# Fitting a minibinder to the helical surface of FlgN

This site on the bacterial flagellar protein FlgN poses a problem of mixed chemistry. Leucines, isoleucines and tyrosines lie among acidic and basic side chains, so a binder has to cover greasy surface without stranding polar groups away from water. A 78-residue minibinder was edited against it, each trial starting from the best design so far, called the working design. None of these binders was made or tested, and all structures and binding effects are predictions.

Target sequence: MKNQLRNFIEILKLELDDLQEDIHTLKKICDHKLKDGLITNYVHMENMALYENELHAINSFRDILNETTLEGFESLDKLMHHIDENFKIAMKSCGYAKAGHICIERKMLKVAKYVKGE

Starting binder: KKKKKKSSKYVKKKKKKLIKLAEKLKKELLEAFDEDEIVEYFFEKIFEAVKRAKDLDEKEVQQFADSYMERLIYLFLN

Predicted starting complex, target first:
């Protein structure tokens, strides 16, 4: 049980790192498109703002994972519910990118399936 | 005053064309991806941009849609 919860958090953090790298790559592609004249400055600015909000959402979620004490959770499902509720509260309090939220939720469900039974 | 009235009518027509293009592109992405929630969110941003921007054109609406499609492919089809 404790090993499963610990593995869930550890693997989820790795998935968040991958998501952040993907968004940084998309930002670089966006910069190249502007330089090559394939998008306007306005389109570039709006896309960059979207990506930066998504990076902010990922960092907020990472903070929740780092602040969560694993002691006392009876199951992975209860841990996931706790994390998800805290993330929803954080997103309501601040402007955040909904697309980032959706991506994070998908990663959490994927990692949960993985640690439960590969 | 006539200049301003004519300019306002032109802007209204242009925005209607942009909204029709954005709706068409949204339908295309909804059919191509089983990601309704993300596609709806992205196109809410396009509709907001069309309403606010004085000089947005059809090329820029297409560039937004292409960027969103690219992102969907990159993040969900890796």
């Amino acid at each position: 049980m404790k090993n499963q919860l610990r593995n869930f958090i550890e693997i989820l953090k790795l998935e968040l790192d991958d998501l952040q790298e993907d968004i940084h790559t998309l930002k670089k592609i966006c910069d190249h498109k502007l330089k090559d004249g394939l998008i306007t400055n306005y389109v570039h600015m709006e896309n960059m703002a979207l990506y930066e909000n998504e990076l902010h959402a990922i960092n907020s979620f990472r903070d929740i994972l780092n602040e969560t004490t694993l002691e006392g959770f009876e199951s992975l499902d209860k841990l996931m519910h706790h994390i998800d509720e805290n993330f929803k509260i954080a997103m309501k309090s601040c402007g955040y990118a909904k697309a980032g939220h959706i991506c994070i939720e998908r990663k959490m469900l994927k990692v949960a399936k993985y640690v439960k039974g590969e | 005053k006539k200049k301003k009235k004519k300019s306002s009518k032109y802007v209204k027509k242009k925005k209607k064309k942009l909204i029709k293009l954005a709706e068409k592109l949204k339908k295309e992405l909804l059919e191509a991806f089983d990601e309704d929630e993300i596609v709806e969110y992205f196109f809410e941003k396009i509709f907001e941009a069309v309403k606010r921007a004085k000089d947005l054109d059809e090329k820029e609406v297409q560039q937004f849609a292409d960027s969103y499609m690219e992102r969907l492919i990159y993040l969900f089809l890796n």

## Trial 1: Q63→H/F64→V

In the binder's third helix, Q63 hydrogen-bonded to the backbone of target L38 and T40 and lay against I39 and V43. Its neighbour F64 covered target Y42, V43 and E46. After Q63→H/F64→V, the binder was predicted to hold FlgN far more loosely than the starting design did.

The complex could not be modelled reliably, so there were no new contacts to read. Valine may have been too small to replace the ring, but either edit could have been responsible. Both were dropped.

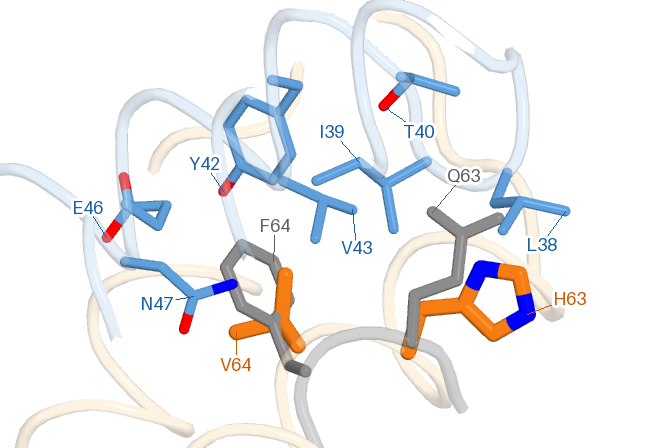
Q63→H/F64→V beside target L38, T40, Y42, V43 and E46, with old side chains gray, new ones orange and target residues blue. In every panel, a dashed line is a polar contact in that particular model; the text counts only contacts that most of the models share.

## Trial 2: S67→V/Y74→I

Further along that helix, binder S67 hydrogen-bonded to target N47, and Y74 rested on target D22, T25 and L26. Introducing S67→V/Y74→I gave a predicted improvement in binding.

V67 now leaned on target N47 without the hydrogen bond, and I74 kept target D22 and L26. Compact nonpolar side chains may have fitted well enough to offset losses elsewhere, including the salt bridge from binder E37 to target K98. The edits were carried forward together, their separate shares unknown.

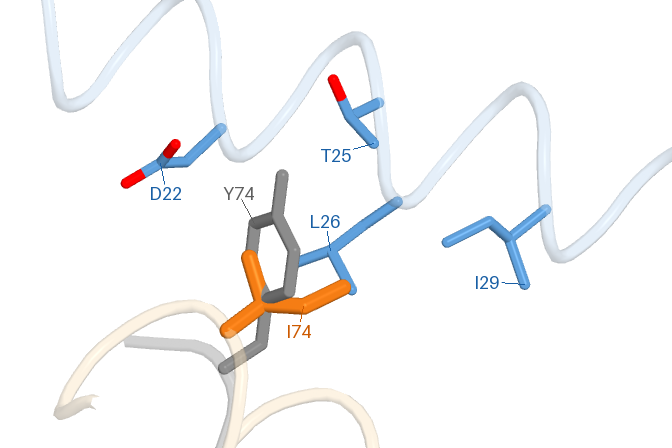
Y74→I with target D22, T25, L26 and I29.

## Trial 3: E70→T/R71→N

Binder E70 and R71, also in the third helix, formed salt bridges with target K33 and E54 respectively, and R71 lay across target L26 and Y51. For the E70→T/R71→N variant, the modelled interface bound better than the working design's.

T70 touched target I29 and hydrogen-bonded to K33, while N71 retained the arginine's packing and hydrogen-bonded to target Y51. Binder E37 also regained its salt bridge. Exposed ion pairs often contribute little, and shorter polar residues may have allowed a closer fit. Both edits were kept.

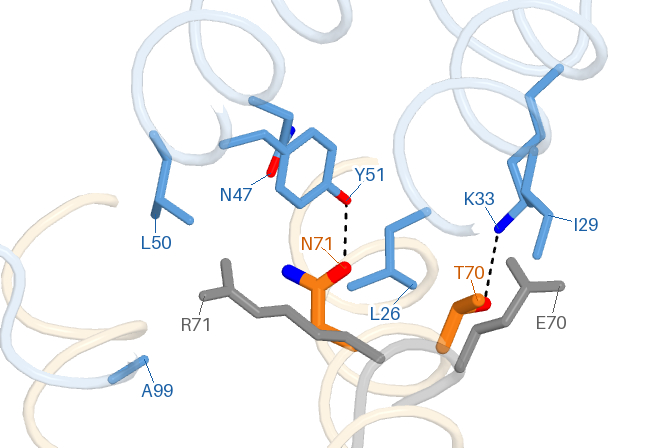
E70→T/R71→N with target L26, I29, K33 and Y51.

## Trial 4: I38→L/K45→F

In the binder's second helix, I38 sat against target A99 and I102, whereas K45 had no consistent partner. Versus the working design, I38→L/K45→F was predicted to be much the weaker binder.

Binder L38 touched only target I102, and F45 met target E46. Binder E37 lost target K98, and binder F42 lost target L50. A bulky ring beside a carboxylate may have unseated this helix, though the pair left the cause open. Neither edit was retained.

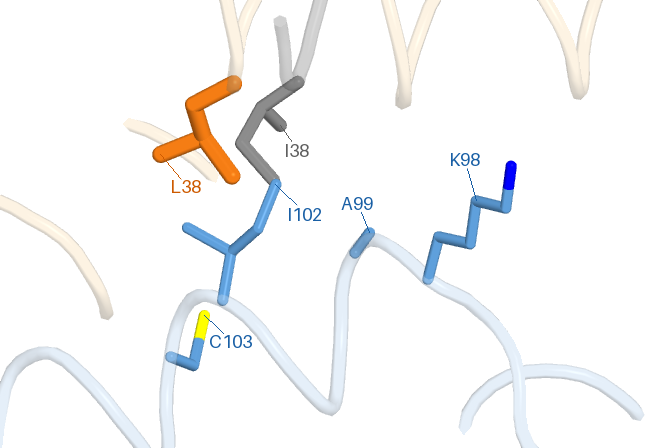
I38→L with target K98, A99, I102 and C103.

## Trial 5: I38→L/F76→S

Binder I38, still on target A99 and I102, was next changed along with F76, which touched target C103 and R106 from the end of the third helix. After I38→L/F76→S, the binder was expected to grip FlgN more tightly than the working design did.

The leucine preserved the isoleucine's contacts, while S76 made no lasting ones. Binder Y41 gained target A99 and a hydrogen bond to E54, and binder L75 reached target C103, although the E37 salt bridge went again. Removing the ring perhaps let its neighbours settle, but neither edit was tried alone. Both entered the working design.

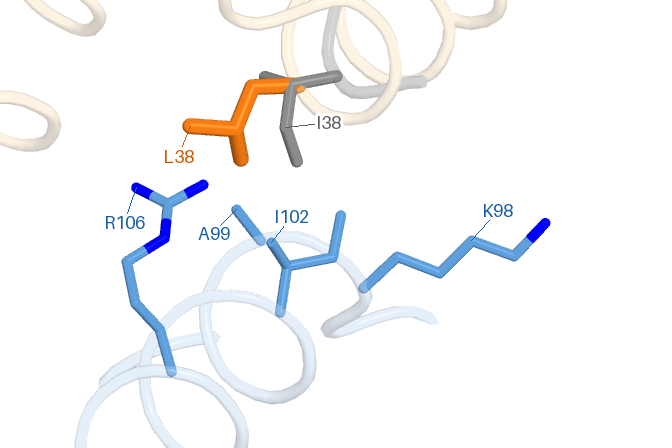
I38→L with target K98, A99, I102 and R106.

## Trial 6: R52→M/Q63→L

Binder R52, in the second helix, formed a salt bridge with target E46, while Q63 held the backbone of the target's L38–T40 loop. Introducing R52→M/Q63→L brought a steep decline in predicted binding.

M52 found no steady partner, and L63 touched target I39 and V43 but could not hydrogen-bond to the loop. The lost charge pair, a poorly fitting branched side chain, or both could explain the decline. The pair was discarded.

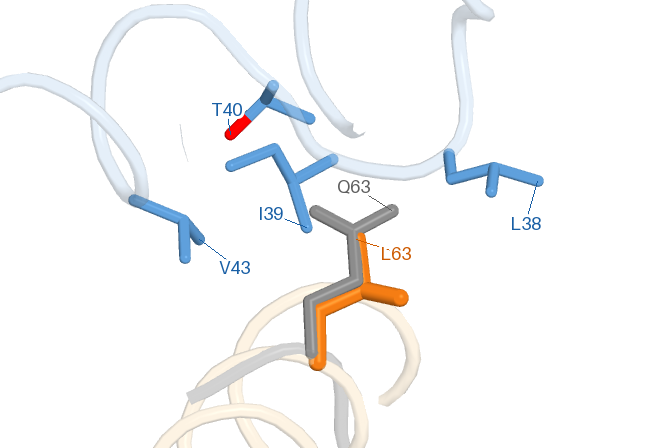
Q63→L with target L38, I39, T40 and V43.

## Trial 7: A49→F

Binder A49, in the second helix, only grazed target Y42. For the A49→F variant, the computed interface bound worse.

The ring lay against target E46, while binder Y41 lost its hydrogen bond to target E54 and binder Q63 its packing against target L38. The extra bulk probably shifted the binder where the proteins approach closely. Alanine stayed.

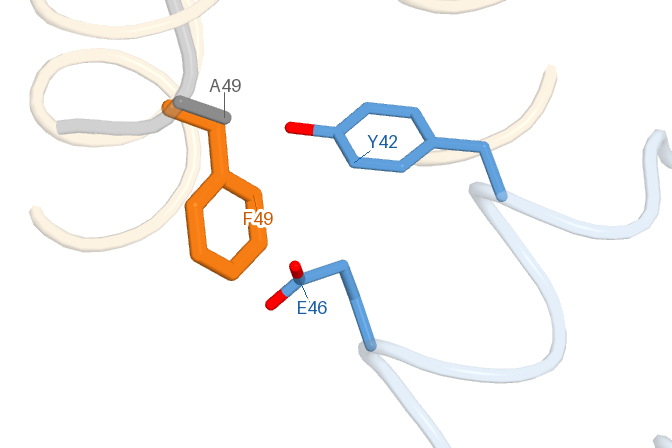
A49→F with target Y42 and E46.

## Trial 8: E37→I/Q63→M

Binder E37, early in the second helix, now touched target I102, and Q63 still hydrogen-bonded to the target loop. Versus the working design, E37→I/Q63→M was predicted to be about an equally good binder.

I37 remained on target I102, and M63 spread over target L38, I39, T40 and V43. Methionine is unbranched and flexible like glutamine, so its packing may have made up for the missing hydrogen bonds, although I37 could have masked a cost. The working design was unchanged.

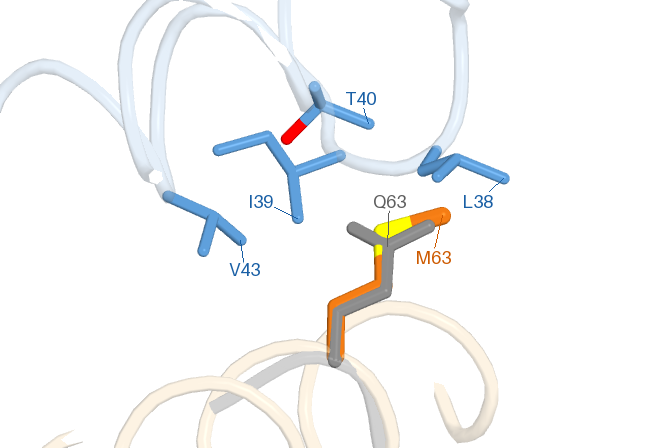
Q63→M with target L38, I39, T40 and V43.

## Trial 9: K45→F

At this stage binder K45 just brushed target L50. After K45→F alone, the modelled binder held the target more loosely than the working design did.

F45 again met target E46, and binder Y41 lost its hydrogen bond to target E54. A flexible cation probably suits this acidic stretch better than a rigid hydrophobe, which would also explain part of trial 4. Lysine was retained.

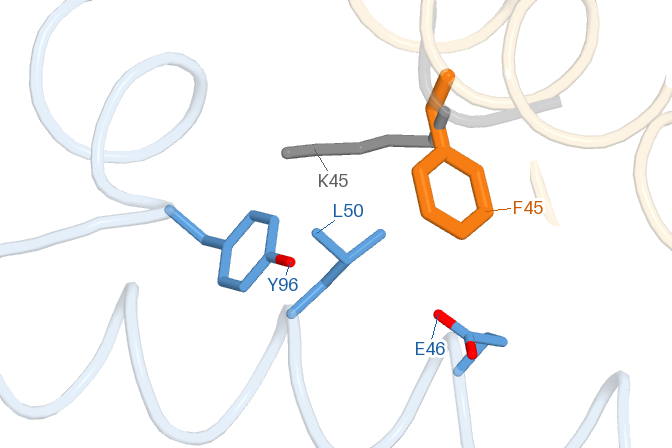
K45→F with target E46, L50 and Y96.

## Trial 10: K5→R

Binder K5 lay in the N-terminal loop, with no persistent contact to FlgN. Introducing K5→R produced essentially no shift in predicted binding.

Arginine found no partner either, unsurprisingly for a swap that conserved charge away from the interface. It was not adopted.

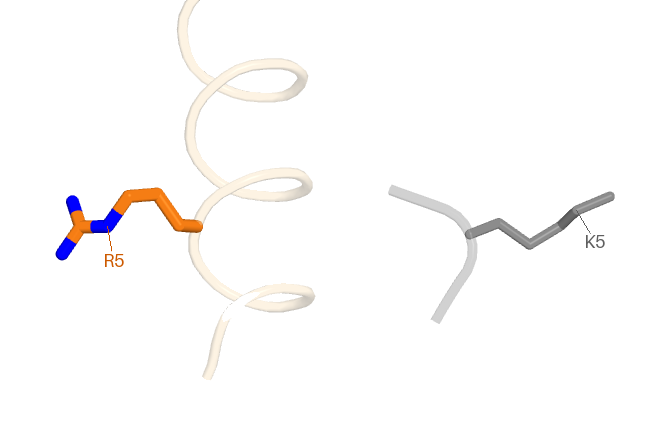
K5→R, with the old binder laid onto the new pose and no target residue near enough to draw.

## Trial 11: E35→A/L75→F

Binder E35, in the loop before the second helix, formed a salt bridge with target R106. In the third helix, L75 touched target L26 and C103. For the E35→A/L75→F variant, the interface was predicted to bind worse.

F75 kept the leucine's partners and added target L19 and I23, but A35 made no steady contact. Binder D36 paired with target R106 instead, perhaps an inadequate substitute for the longer glutamate. Both edits were set aside.

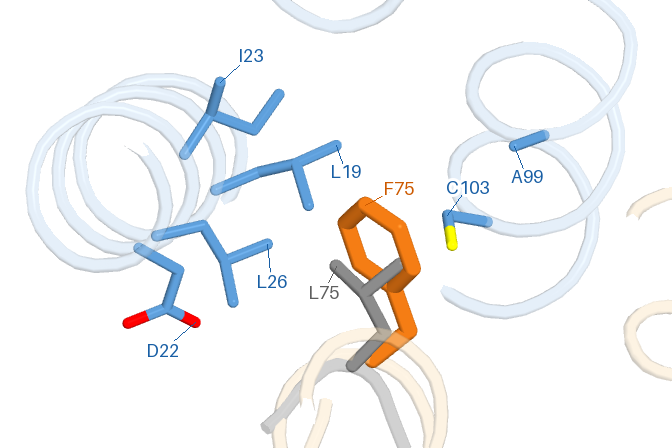
L75→F with target L19, I23, L26 and C103.

## Trial 12: I74→T/L75→F

Binder I74 lay on target D22 and L26, next to L75 on target L26 and C103. Versus the working design, I74→T/L75→F was computed to bind about equally well.

T74 kept the same partners and F75 again reached target L19 and I23, while binder N71 slipped off target L26. The ring thus seemed tolerable, pointing to E35→A as the likelier liability in trial 11, without proving it. Neither edit was taken forward.

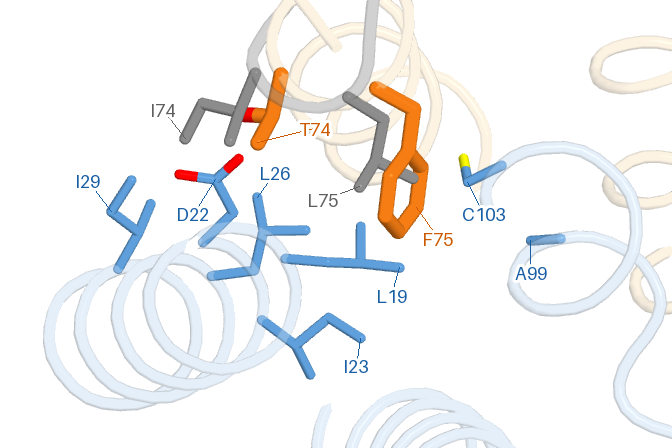
I74→T/L75→F with target L19, D22, I23, L26 and C103.

## Trial 13: E60→L/F64→W

Early in the third helix, binder E60 hydrogen-bonded to target T40 and touched V43, while F64 covered target Y42, V43 and E46. After E60→L/F64→W, the predicted hold on FlgN was far looser than the working design's.

L60 gave up the hydrogen bond and moved onto target Y42, which binder W64 and L56 no longer touched. Binder Y41 and F42 also lost contacts. A missing polar anchor and an oversized ring are both plausible causes, and both edits were rejected.

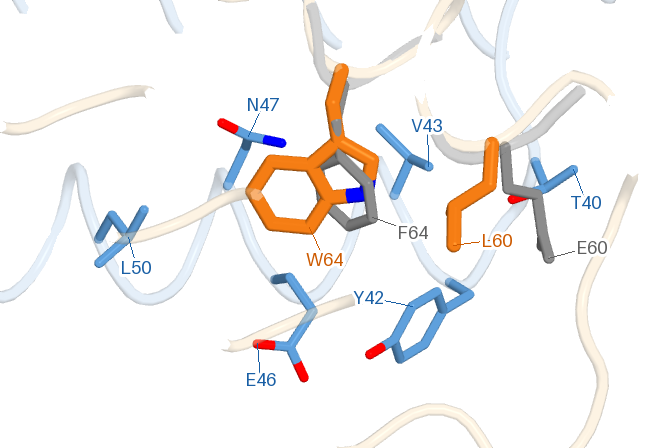
E60→L/F64→W with target T40, Y42, V43 and E46.

## Trial 14: Q63→W

Binder Q63 hydrogen-bonded to the backbone of target L38 and T40 and nestled against L38, I39 and V43. Introducing Q63→W caused a large decline in computed binding.

Tryptophan kept the bond to target L38 and still lay along the loop, but lost the bond to target T40 and the contact with V43. Since the methionine variant coped without those bonds, the rigid indole's shape was probably the main difficulty. Glutamine stayed.

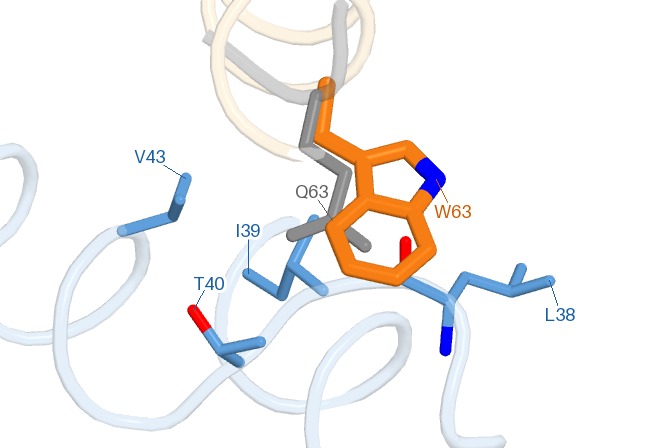
Q63→W with target L38, I39, T40 and V43.

## Trial 15: Y68→S

Binder Y68, midway along the third helix, made only glancing contact with target N47. For the Y68→S variant, the modelled interface bound better.

Serine had no steady target contact itself, but binder A49 gained a backbone hydrogen bond to target Y42 and packing against E46. Removing the ring probably let the second helix sit closer to FlgN. The edit was kept.

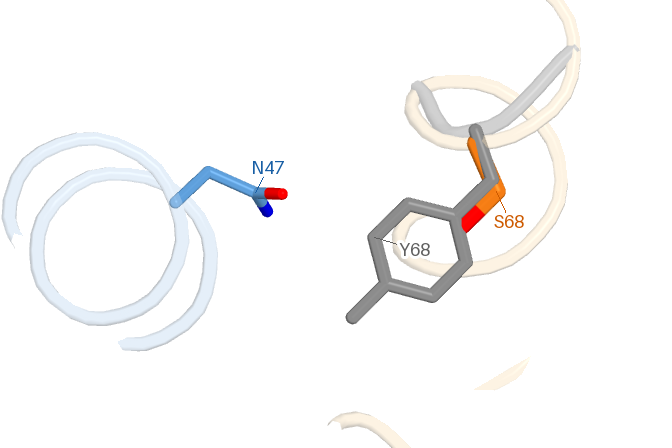
Y68→S with target N47.

## Trial 16: V67→H

Binder V67 rested against target N47. Versus the working design, V67→H was expected to be roughly as good a binder.

Histidine touched target C30, K33 and N47 and hydrogen-bonded to K33 and Y51. The cost of stripping water from these polar groups may have cancelled the gain. Valine remained.

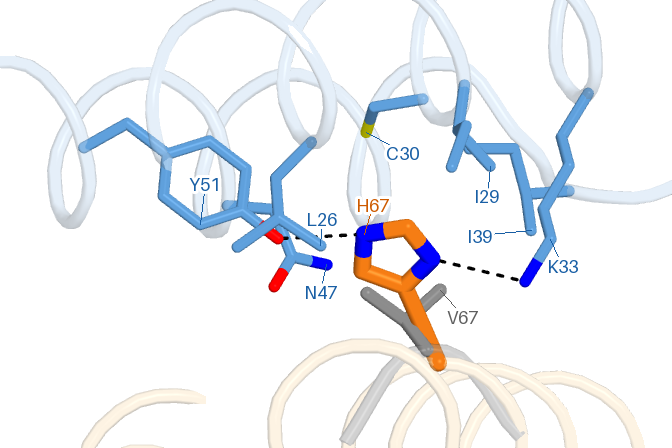
V67→H with target C30, K33, N47 and Y51.

## The final design

The best design came from trial 15 and was predicted to bind far better than the start, with a confidently modelled interface. It carried I38→L/S67→V/Y68→S/E70→T/R71→N/Y74→I/F76→S.

Final binder: KKKKKKSSKYVKKKKKKLIKLAEKLKKELLEAFDEDELVEYFFEKIFEAVKRAKDLDEKEVQQFADVSMTNLIILSLN

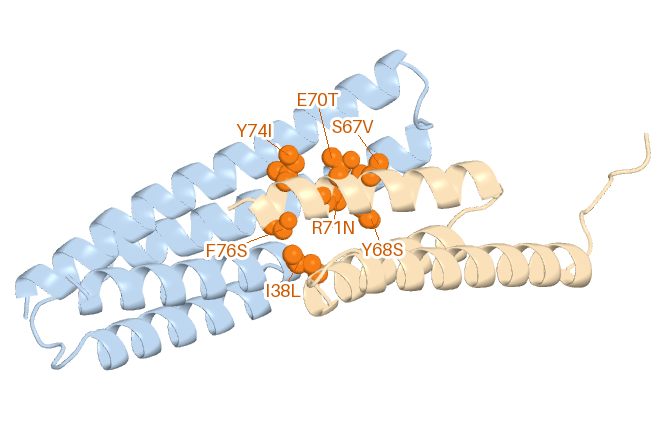
The whole final complex, with FlgN pale blue, the binder pale orange and side chains that differ from the start as orange spheres.

## What FlgN wants from a binder

The predictions favored a close fit by the binder's second and third helices. On the second, binder L38, Y41 and F42 covered the patch around target L50, A99 and I102, with Y41 hydrogen-bonding to target E54. Alanine at 49 and lysine at 45 were both preferred to phenylalanine. Binder E35 and R52 supplied countercharges for target R106 and E46 and seemed worth keeping, although neither was removed alone.

On the third helix, the models favored retaining E60 and F64 against target T40, Y42 and V43, with a slender side chain such as glutamine at 63 along the target loop. Further on they favored compact residues, introduced in pairs: nonpolar V67 and I74, and polar T70 and N71, which hydrogen-bonded to target K33 and Y51. Binder L75 provided hydrophobic cover for target L26 and C103.

The main thing to avoid, by these predictions, was misplaced bulk. New aromatic rings at binder positions 45, 49 and 63 weakened modelled binding, whereas serine in place of a ring improved it at 68 and, alongside I38→L, at 76. Extra contacts alone did not ensure a better prediction.